# Substitutions in a minibinder against a universal stress protein from Pseudomonadota

Target sequence: MSIKTILCAIDVSSNDRDAKVLKQAARMAEVEGAKLDVITVLPDFGMSLVGSFFDSEFHEKAVEHAHDALQDAVSEALGADTNENIRHIVATGNTYEEILKLAEASEADLIVVGAHKPDLAEKVLGPNSARVARYAKVSVMIVRD

Starting minibinder: QIPLGGLSPSEFLSELLRTYFKYRRKGKSFSEAKFDQSTFTPEQQAIYDEVAKRFEAADASYEGF

This is the structural model for those sequences.
């Protein structure tokens, strides 16, 4: 089986633990000669039933800032040249569901996720990584500290 | 204190979002950003109150990886 597309998921609204996850995903992509896509999933930040201009502007700006944060995180971890060859995706919604949706849509052969929570309980696999591993139809690499 | 005087509503919202992501990347909550709220216009204060509430709700429901 060849690995042609790798999907790496990080949380840009969390601390700096994503560097190791990114580096392992990039190393695997280099070894396999695979494309590397990186996704981050934003929460909905609440809902307005009125659909106001403020809600639309808030969402658009939240996605824009998340995309900038994702670019910065990947560039810091992997360097600017490598970052330019990576597809960056911001999704909004349920974290594990959006990861699985993109993995299927992009025909990813491997999903790479971390194994930690913001409060640093490193010995505990978090719920989104566990759900990705449980429901994915492809191999999942869980990067532990 | 972070000064935000003179910003349009759109610029003000952008600055709050930038601060949210910056603090979260450092393992800090948005509430740890000490804004000088005495300089807020009534419109800025309304935006701040709503945005801070949304950030707190997002943090409270965060499950992580």
């Amino acid at each position: 089986m060849s690995i042609k597309t790798i999907l790496c998921a990080i949380d840009v609204s969390s601390n700096d633990r994503d560097a190791k996850v990114l580096k392992q995903a990039a190393r695997m992509a280099e070894v396999e000669g695979a494309k590397l896509d990186v996704i981050t999933v934003l929460p909905d930040f609440g809902m307005s039933l009125v659909g106001s201009f403020f809600d639309s502007e808030f969402h658009e700006k939240a996605v824009e800032h998340a995309h900038d944060a994702l670019q910065d995180a990947v560039s810091e971890a992997l360097g600017a040249d490598t970052n330019e060859n990576i597809r960056h995706i911001v999704a909004t919604g349920n974290t594990y569901e959006e990861i699985l949706k993109l993995a299927e849509a992009s025909e990813a052969d491997l999903i790479v996720v971390g194994a930690h929570k913001p409060d640093l309980a490193e010995k505990v696999l978090g719920p989104n990584s566990a759900r990705v591993a449980r429901y994915a139809k492809v191999s999942v690499m869980i990067v532990r500290d | 204190q972070i000064p935000l005087g003179g910003l349009s509503p759109s610029e003000f919202l952008s600055e709050l979002l930038r601060t949210y992501f910056k603090y979260r990347r450092k393992g800090k909550s948005f509430s740890e950003a000490k804004f000088d709220q005495s300089t807020f216009t009534p419109e800025q204060q309304a935006i701040y109150d709503e945005v801070a509430k949304r950030f707190e709700a997002a943090d409270a429901s965060y499950e992580g990886f």

Every structure and binding outcome here comes from computation rather than experiment.

## Step 1: phenylalanine in place of Leu17

Leu17, on the binder's first helix, rests against the target's helical residues Phe58, Lys61, Ala62 and His65. What does an aromatic ring do here?

Result: The substitution is predicted to stabilize the complex, and Phe17 joins the running best. It meets the same residues, so its broader surface probably covers this patch more fully.

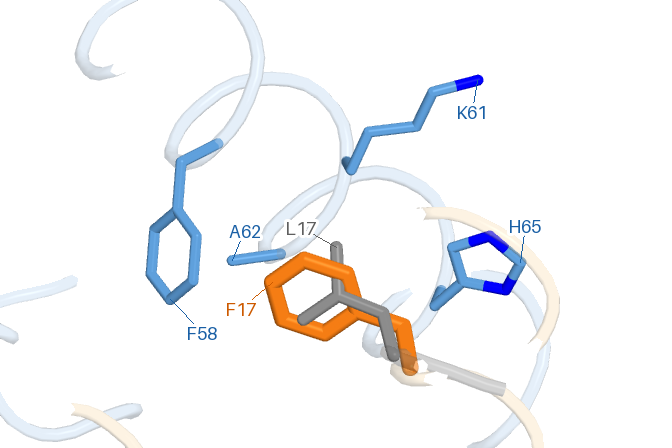
Phenylalanine (orange) in place of Leu17 (gray), with target residues Phe58, Lys61, Ala62 and His65 (blue). These views use one predicted model apiece and draw its polar contacts as dashes; the text goes by what most predictions agree on, which may be fewer bonds.

## Step 2: asparagine in place of Arg25

The binder's Arg25 forms salt bridges with target Asp16 and Asp18, packs against Val12 and hydrogen-bonds to the Asp11 backbone. Can a neutral amide stand in?

Result: Asparagine comes out far behind in the prediction. It only grazes target Ser14 and Asn15, apparently lacking the reach and charge this acidic region favors.

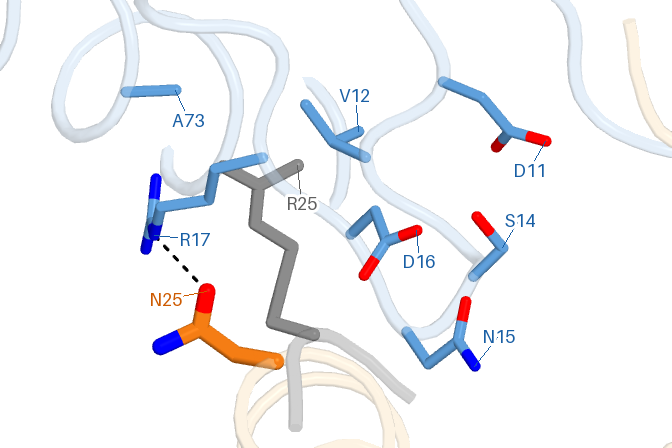
Asparagine in place of Arg25, near target Asp11, Val12, Ser14, Asn15 and Asp16.

## Step 3: leucine in place of Glu63

Glu63, in the binder's tail, makes a salt bridge with target Arg131. How does a hydrophobic side chain compare?

Result: Leucine scores below the running best. It merely brushes target Pro127, Asn128 and Arg131, which suggests too little packing to repay the lost charge pair.

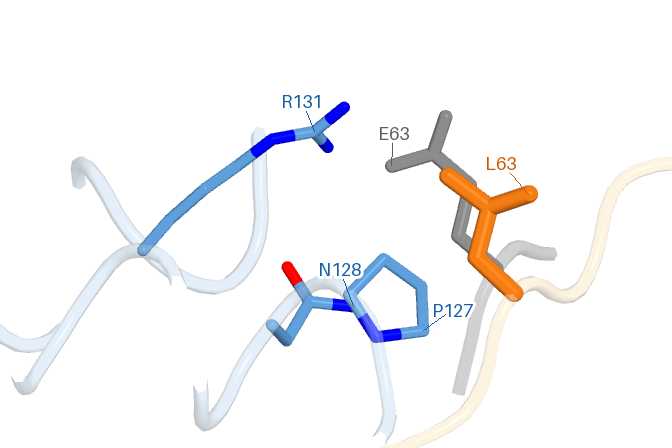
Leucine in place of Glu63, with target Pro127, Asn128 and Arg131.

## Step 4: serine in place of Glu63

Binder Glu63 still pairs with target Arg131. What about a small polar residue?

Result: Serine is predicted to destabilize the complex. It hydrogen-bonds to target Asn128 but, like leucine, gives up the salt bridge, the likely cost in both cases.

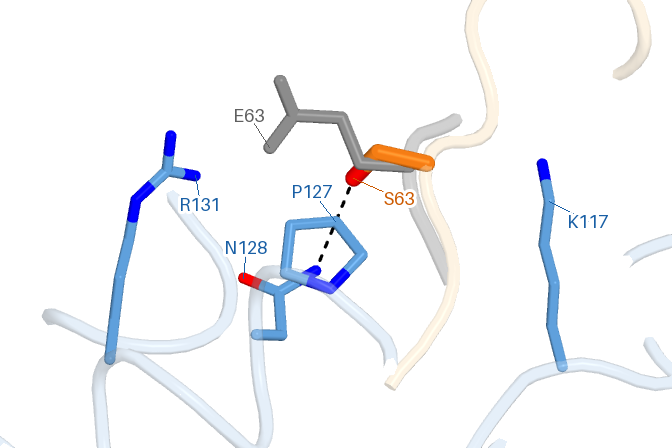
Serine in place of Glu63, with target Lys117, Pro127, Asn128 and Arg131.

## Step 5: lysine in place of Arg54

Arg54, on the binder's second helix, lies against target Phe54 and Phe58 and forms a salt bridge with Asp55. Are the two basic residues interchangeable?

Result: Lysine comes out behind in the prediction. It keeps target Phe58, touches Phe45 and Ser48, and hydrogen-bonds to the Phe45 and Gly46 backbone, but leaves Phe54 and Asp55. Arginine's flat, charged tip may be better at serving rings and an acid together.

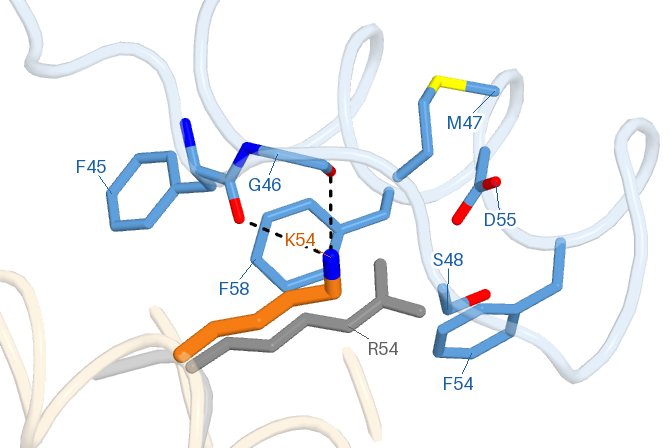
Lysine in place of Arg54, with target Phe45, Gly46, Phe54, Asp55 and Phe58.

## Step 6: glutamate in place of Arg54

Binder Arg54 remains beside target Asp55 and its flanking phenylalanines. What happens when its charge is reversed?

Result: The design scores far below the running best. Glutamate reaches target Gly46 and Phe58 but loses the salt bridge, and repulsion from Asp55 may add to the penalty.

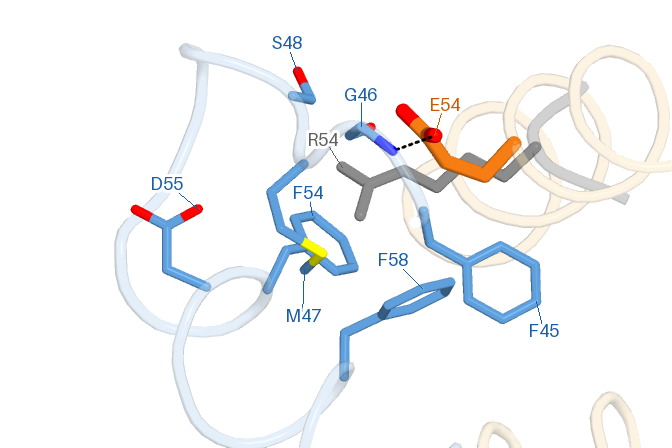
Glutamate in place of Arg54, with target Gly46, Phe54, Asp55 and Phe58.

## Step 7: glycine in place of Arg54

Glycine removes the binder side chain that touches target Phe54, Asp55 and Phe58. How does the interface respond?

Result: Glycine is predicted to destabilize the complex greatly. Only faint contact with target Phe45 and Met47 is left. Losing both packing and charge probably explains this, and glycine may also loosen the helix.

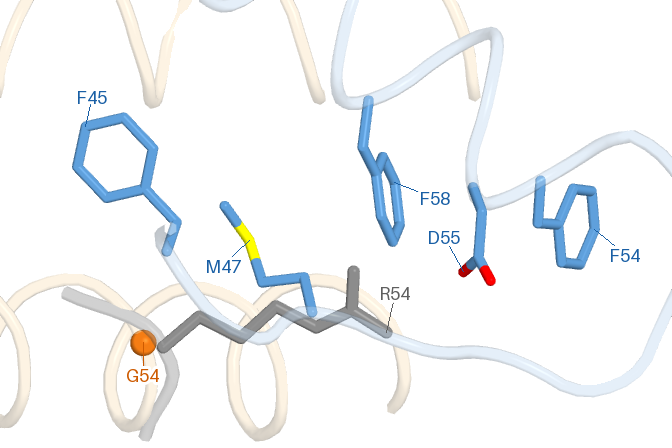
Glycine in place of Arg54, with target Phe45, Met47, Phe54, Asp55 and Phe58.

## Step 8: valine in place of Leu13

Leu13, on the binder's first helix, packs against target Glu57, Phe58 and Lys61. How does a shorter hydrophobic residue fare?

Result: Valine falls far behind in the prediction. It retains only target Lys61, so leucine's extra length seems necessary to reach Phe58.

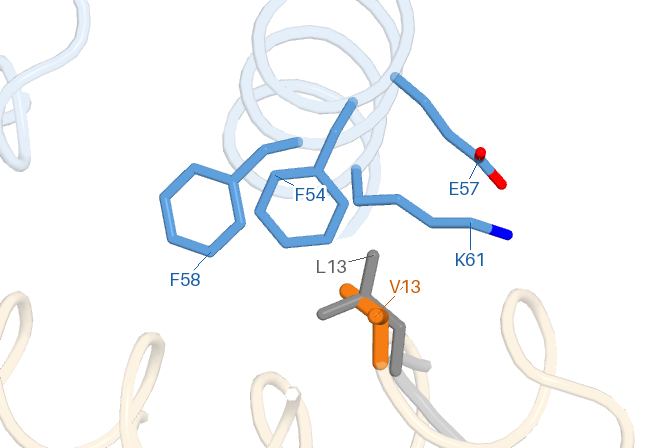
Valine in place of Leu13, with target Phe54, Glu57, Phe58 and Lys61.

## Step 9: arginine in place of Phe21

The binder's Phe21 sits between target Val12 and Ser13, in a loop, and His65 and Ala66, in a helix. Does a long, charged side chain suit this space?

Result: Arginine scores below the running best. It packs against target Ala69 instead, apparently leaving the ring's niche unfilled.

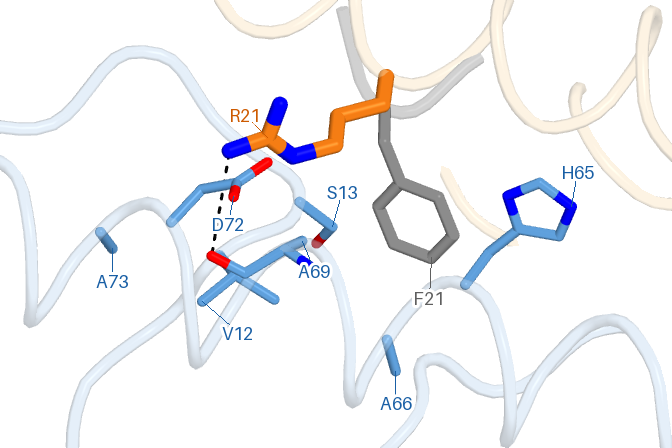
Arginine in place of Phe21, with target Val12, Ser13, His65, Ala66 and Ala69.

## Step 10: leucine in place of Arg18

Arg18, on the binder's first helix, has only glancing contact with target His65. What does leucine make of the position?

Result: The prediction puts leucine behind, although it packs against target His65. The local contacts do not explain why.

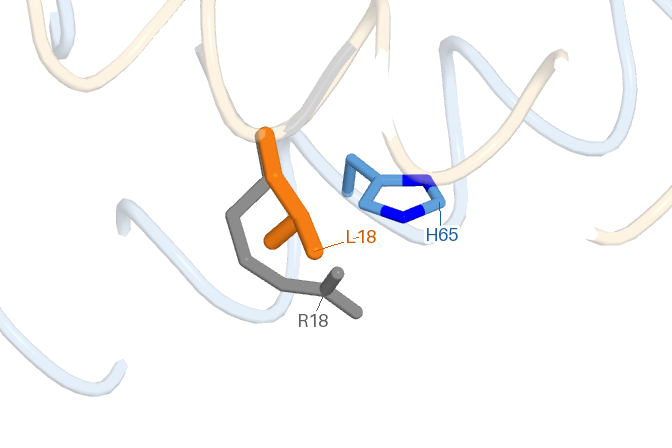
Leucine in place of Arg18, beside target His65.

## Step 11: histidine in place of Phe65

The binder's terminal Phe65 occupies a pocket lined by target Ala9, Ile10, Asp11, Ile99 and Asn128, while its backbone hydrogen-bonds to Gly126 and Ser129. What does a smaller, polar ring do?

Result: Histidine scores about level with the running best, and Phe65 stays. The new ring leaves the pocket for target Pro127, and the tail loses its bonds to Asn128 and Arg131. The contacts cannot explain why this costs so little.

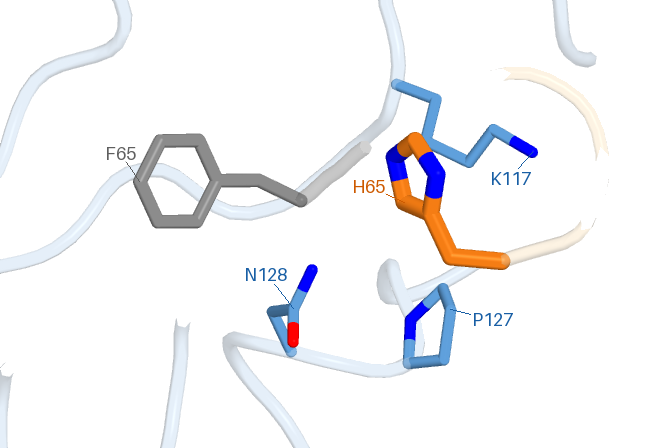
Histidine in place of Phe65, with the old binder overlaid on the new pose and target Lys117, Pro127 and Asn128 drawn.

## Step 12: glutamate in place of Gly64

Binder Gly64 hydrogen-bonds through its backbone to target Asn128. What follows from adding an acidic side chain?

Result: Glutamate is predicted to destabilize the complex. It keeps those bonds, packs against target Lys117 and Pro127 and forms a salt bridge with Lys123. However, binder Phe65 loses its bonds to target Ser129, so glycine's flexibility may help seat the tail.

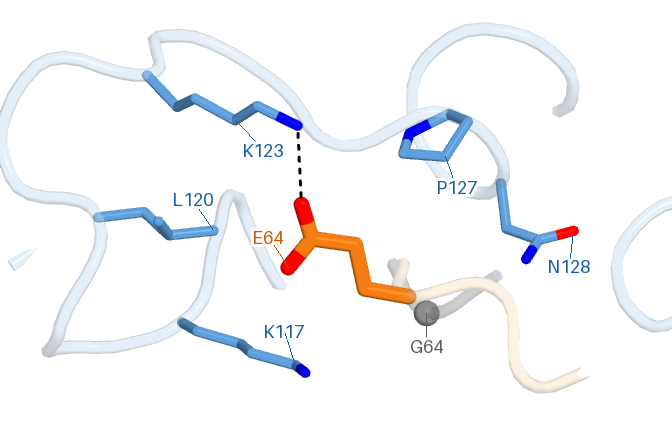
Glutamate in place of Gly64, with target Lys117, Lys123, Pro127 and Asn128.

## Step 13: tryptophan in place of Phe65

Binder Phe65 fills the pocket by target Ala9, Ile10 and Ile99, with its backbone bonded to Gly126 and Ser129. How does a larger ring compare?

Result: Tryptophan comes out behind in the prediction. It extends to target Thr40, Val41 and Thr95, but the backbone bonds disappear, perhaps because its bulk shifts the tail. Histidine lost them without penalty, so this is at best a partial explanation.

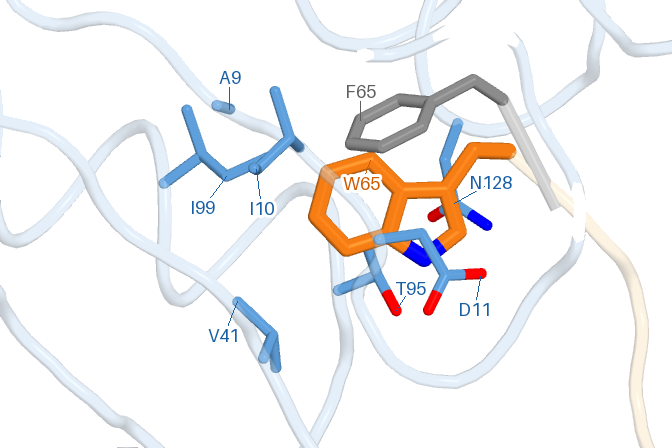
Tryptophan in place of Phe65, with target Ala9, Ile10, Asp11, Val41, Thr95 and Ile99.

## Step 14: valine in place of Phe21

Binder Phe21 spans target Val12, Ser13, His65 and Ala66. Can a compact hydrophobic residue do the same job?

Result: Valine scores far below the running best. It scarcely reaches target Ala69 and loses the ring's contacts. Together with arginine, this suggests that the niche favors a large nonpolar side chain.

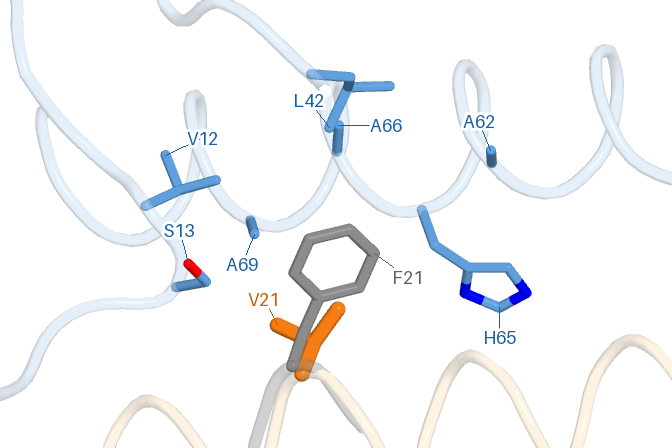
Valine in place of Phe21, with target Val12, Ser13, His65, Ala66 and Ala69.

## Step 15: tyrosine in place of Phe65

The ring of binder Phe65 lies against target Ala9 and Ile10, on a strand, and Ile99, on a helix. What does an added hydroxyl change?

Result: Tyrosine is predicted to stabilize the complex and joins Phe17 in the running best. It stays in the pocket, remains bonded to target Ser129 and gains hydrogen bonds to the backbone of Ile10 and Val41. Its hydroxyl probably finds polar partners without requiring tryptophan's bulk.

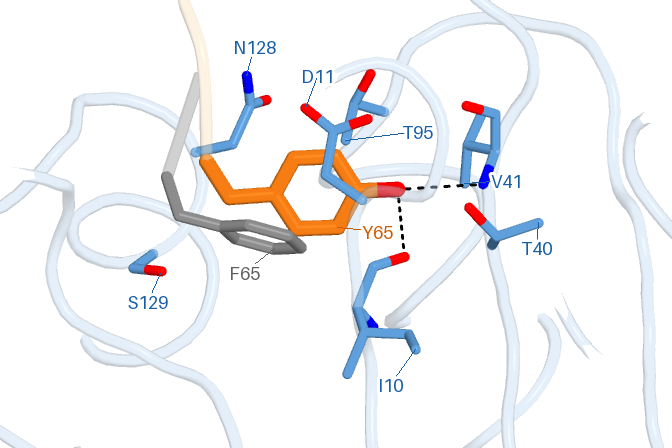
Tyrosine in place of Phe65, with target Ile10, Asp11, Val41, Thr95, Asn128 and Ser129.

## Step 16: arginine in place of Val51

Val51, on the binder's second helix, packs against target Phe58, not far from Asp55. How does a positive charge fare here?

Result: Arginine lands far behind in the prediction, despite keeping target Phe58 and forming a salt bridge with Asp55. The contacts offer no clear cause, though it may crowd binder Arg54, which already pairs with that aspartate.

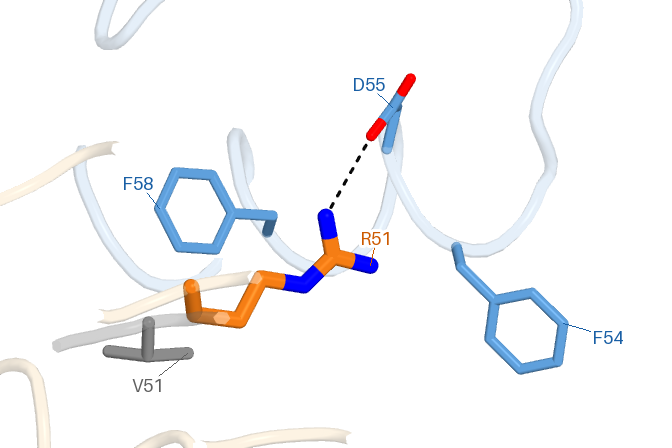
Arginine in place of Val51, with target Phe54, Asp55 and Phe58.

## The final design

The best design carries phenylalanine in place of Leu17 and tyrosine in place of Phe65. It comes out far ahead of the start in the prediction, with a confidently modelled interface.

Final sequence: QIPLGGLSPSEFLSELFRTYFKYRRKGKSFSEAKFDQSTFTPEQQAIYDEVAKRFEAADASYEGY

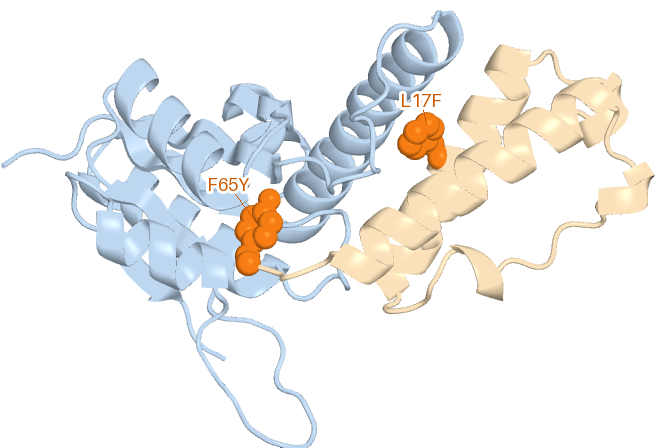
The final complex, with the target pale blue, the binder pale orange and the substituted side chains as orange spheres.

## What this target wants from a binder

The predictions favor hydrophobic cover around target Phe58, supplied by binder Leu13, Phe17 and Val51, with binder Phe21 filling the niche between target Val12 and His65. They also favor specific charge pairs: binder Arg25 by target Asp16 and Asp18, binder Arg54 with target Asp55, and binder Glu63 with target Arg131.

At the binder's tip, the predictions favor keeping Gly64 and following it with tyrosine, which both packs in the pocket and bonds to the target's backbone. Histidine only matches phenylalanine there, and tryptophan does worse.

They argue against shrinking binder positions 13 and 21, putting arginine at 21 or 51, using leucine at 18, or breaking the existing salt bridges, even with lysine at 54. A new contact alone is no guarantee: binder Glu64 and Arg51 each add a salt bridge, yet both are predicted to destabilize the complex.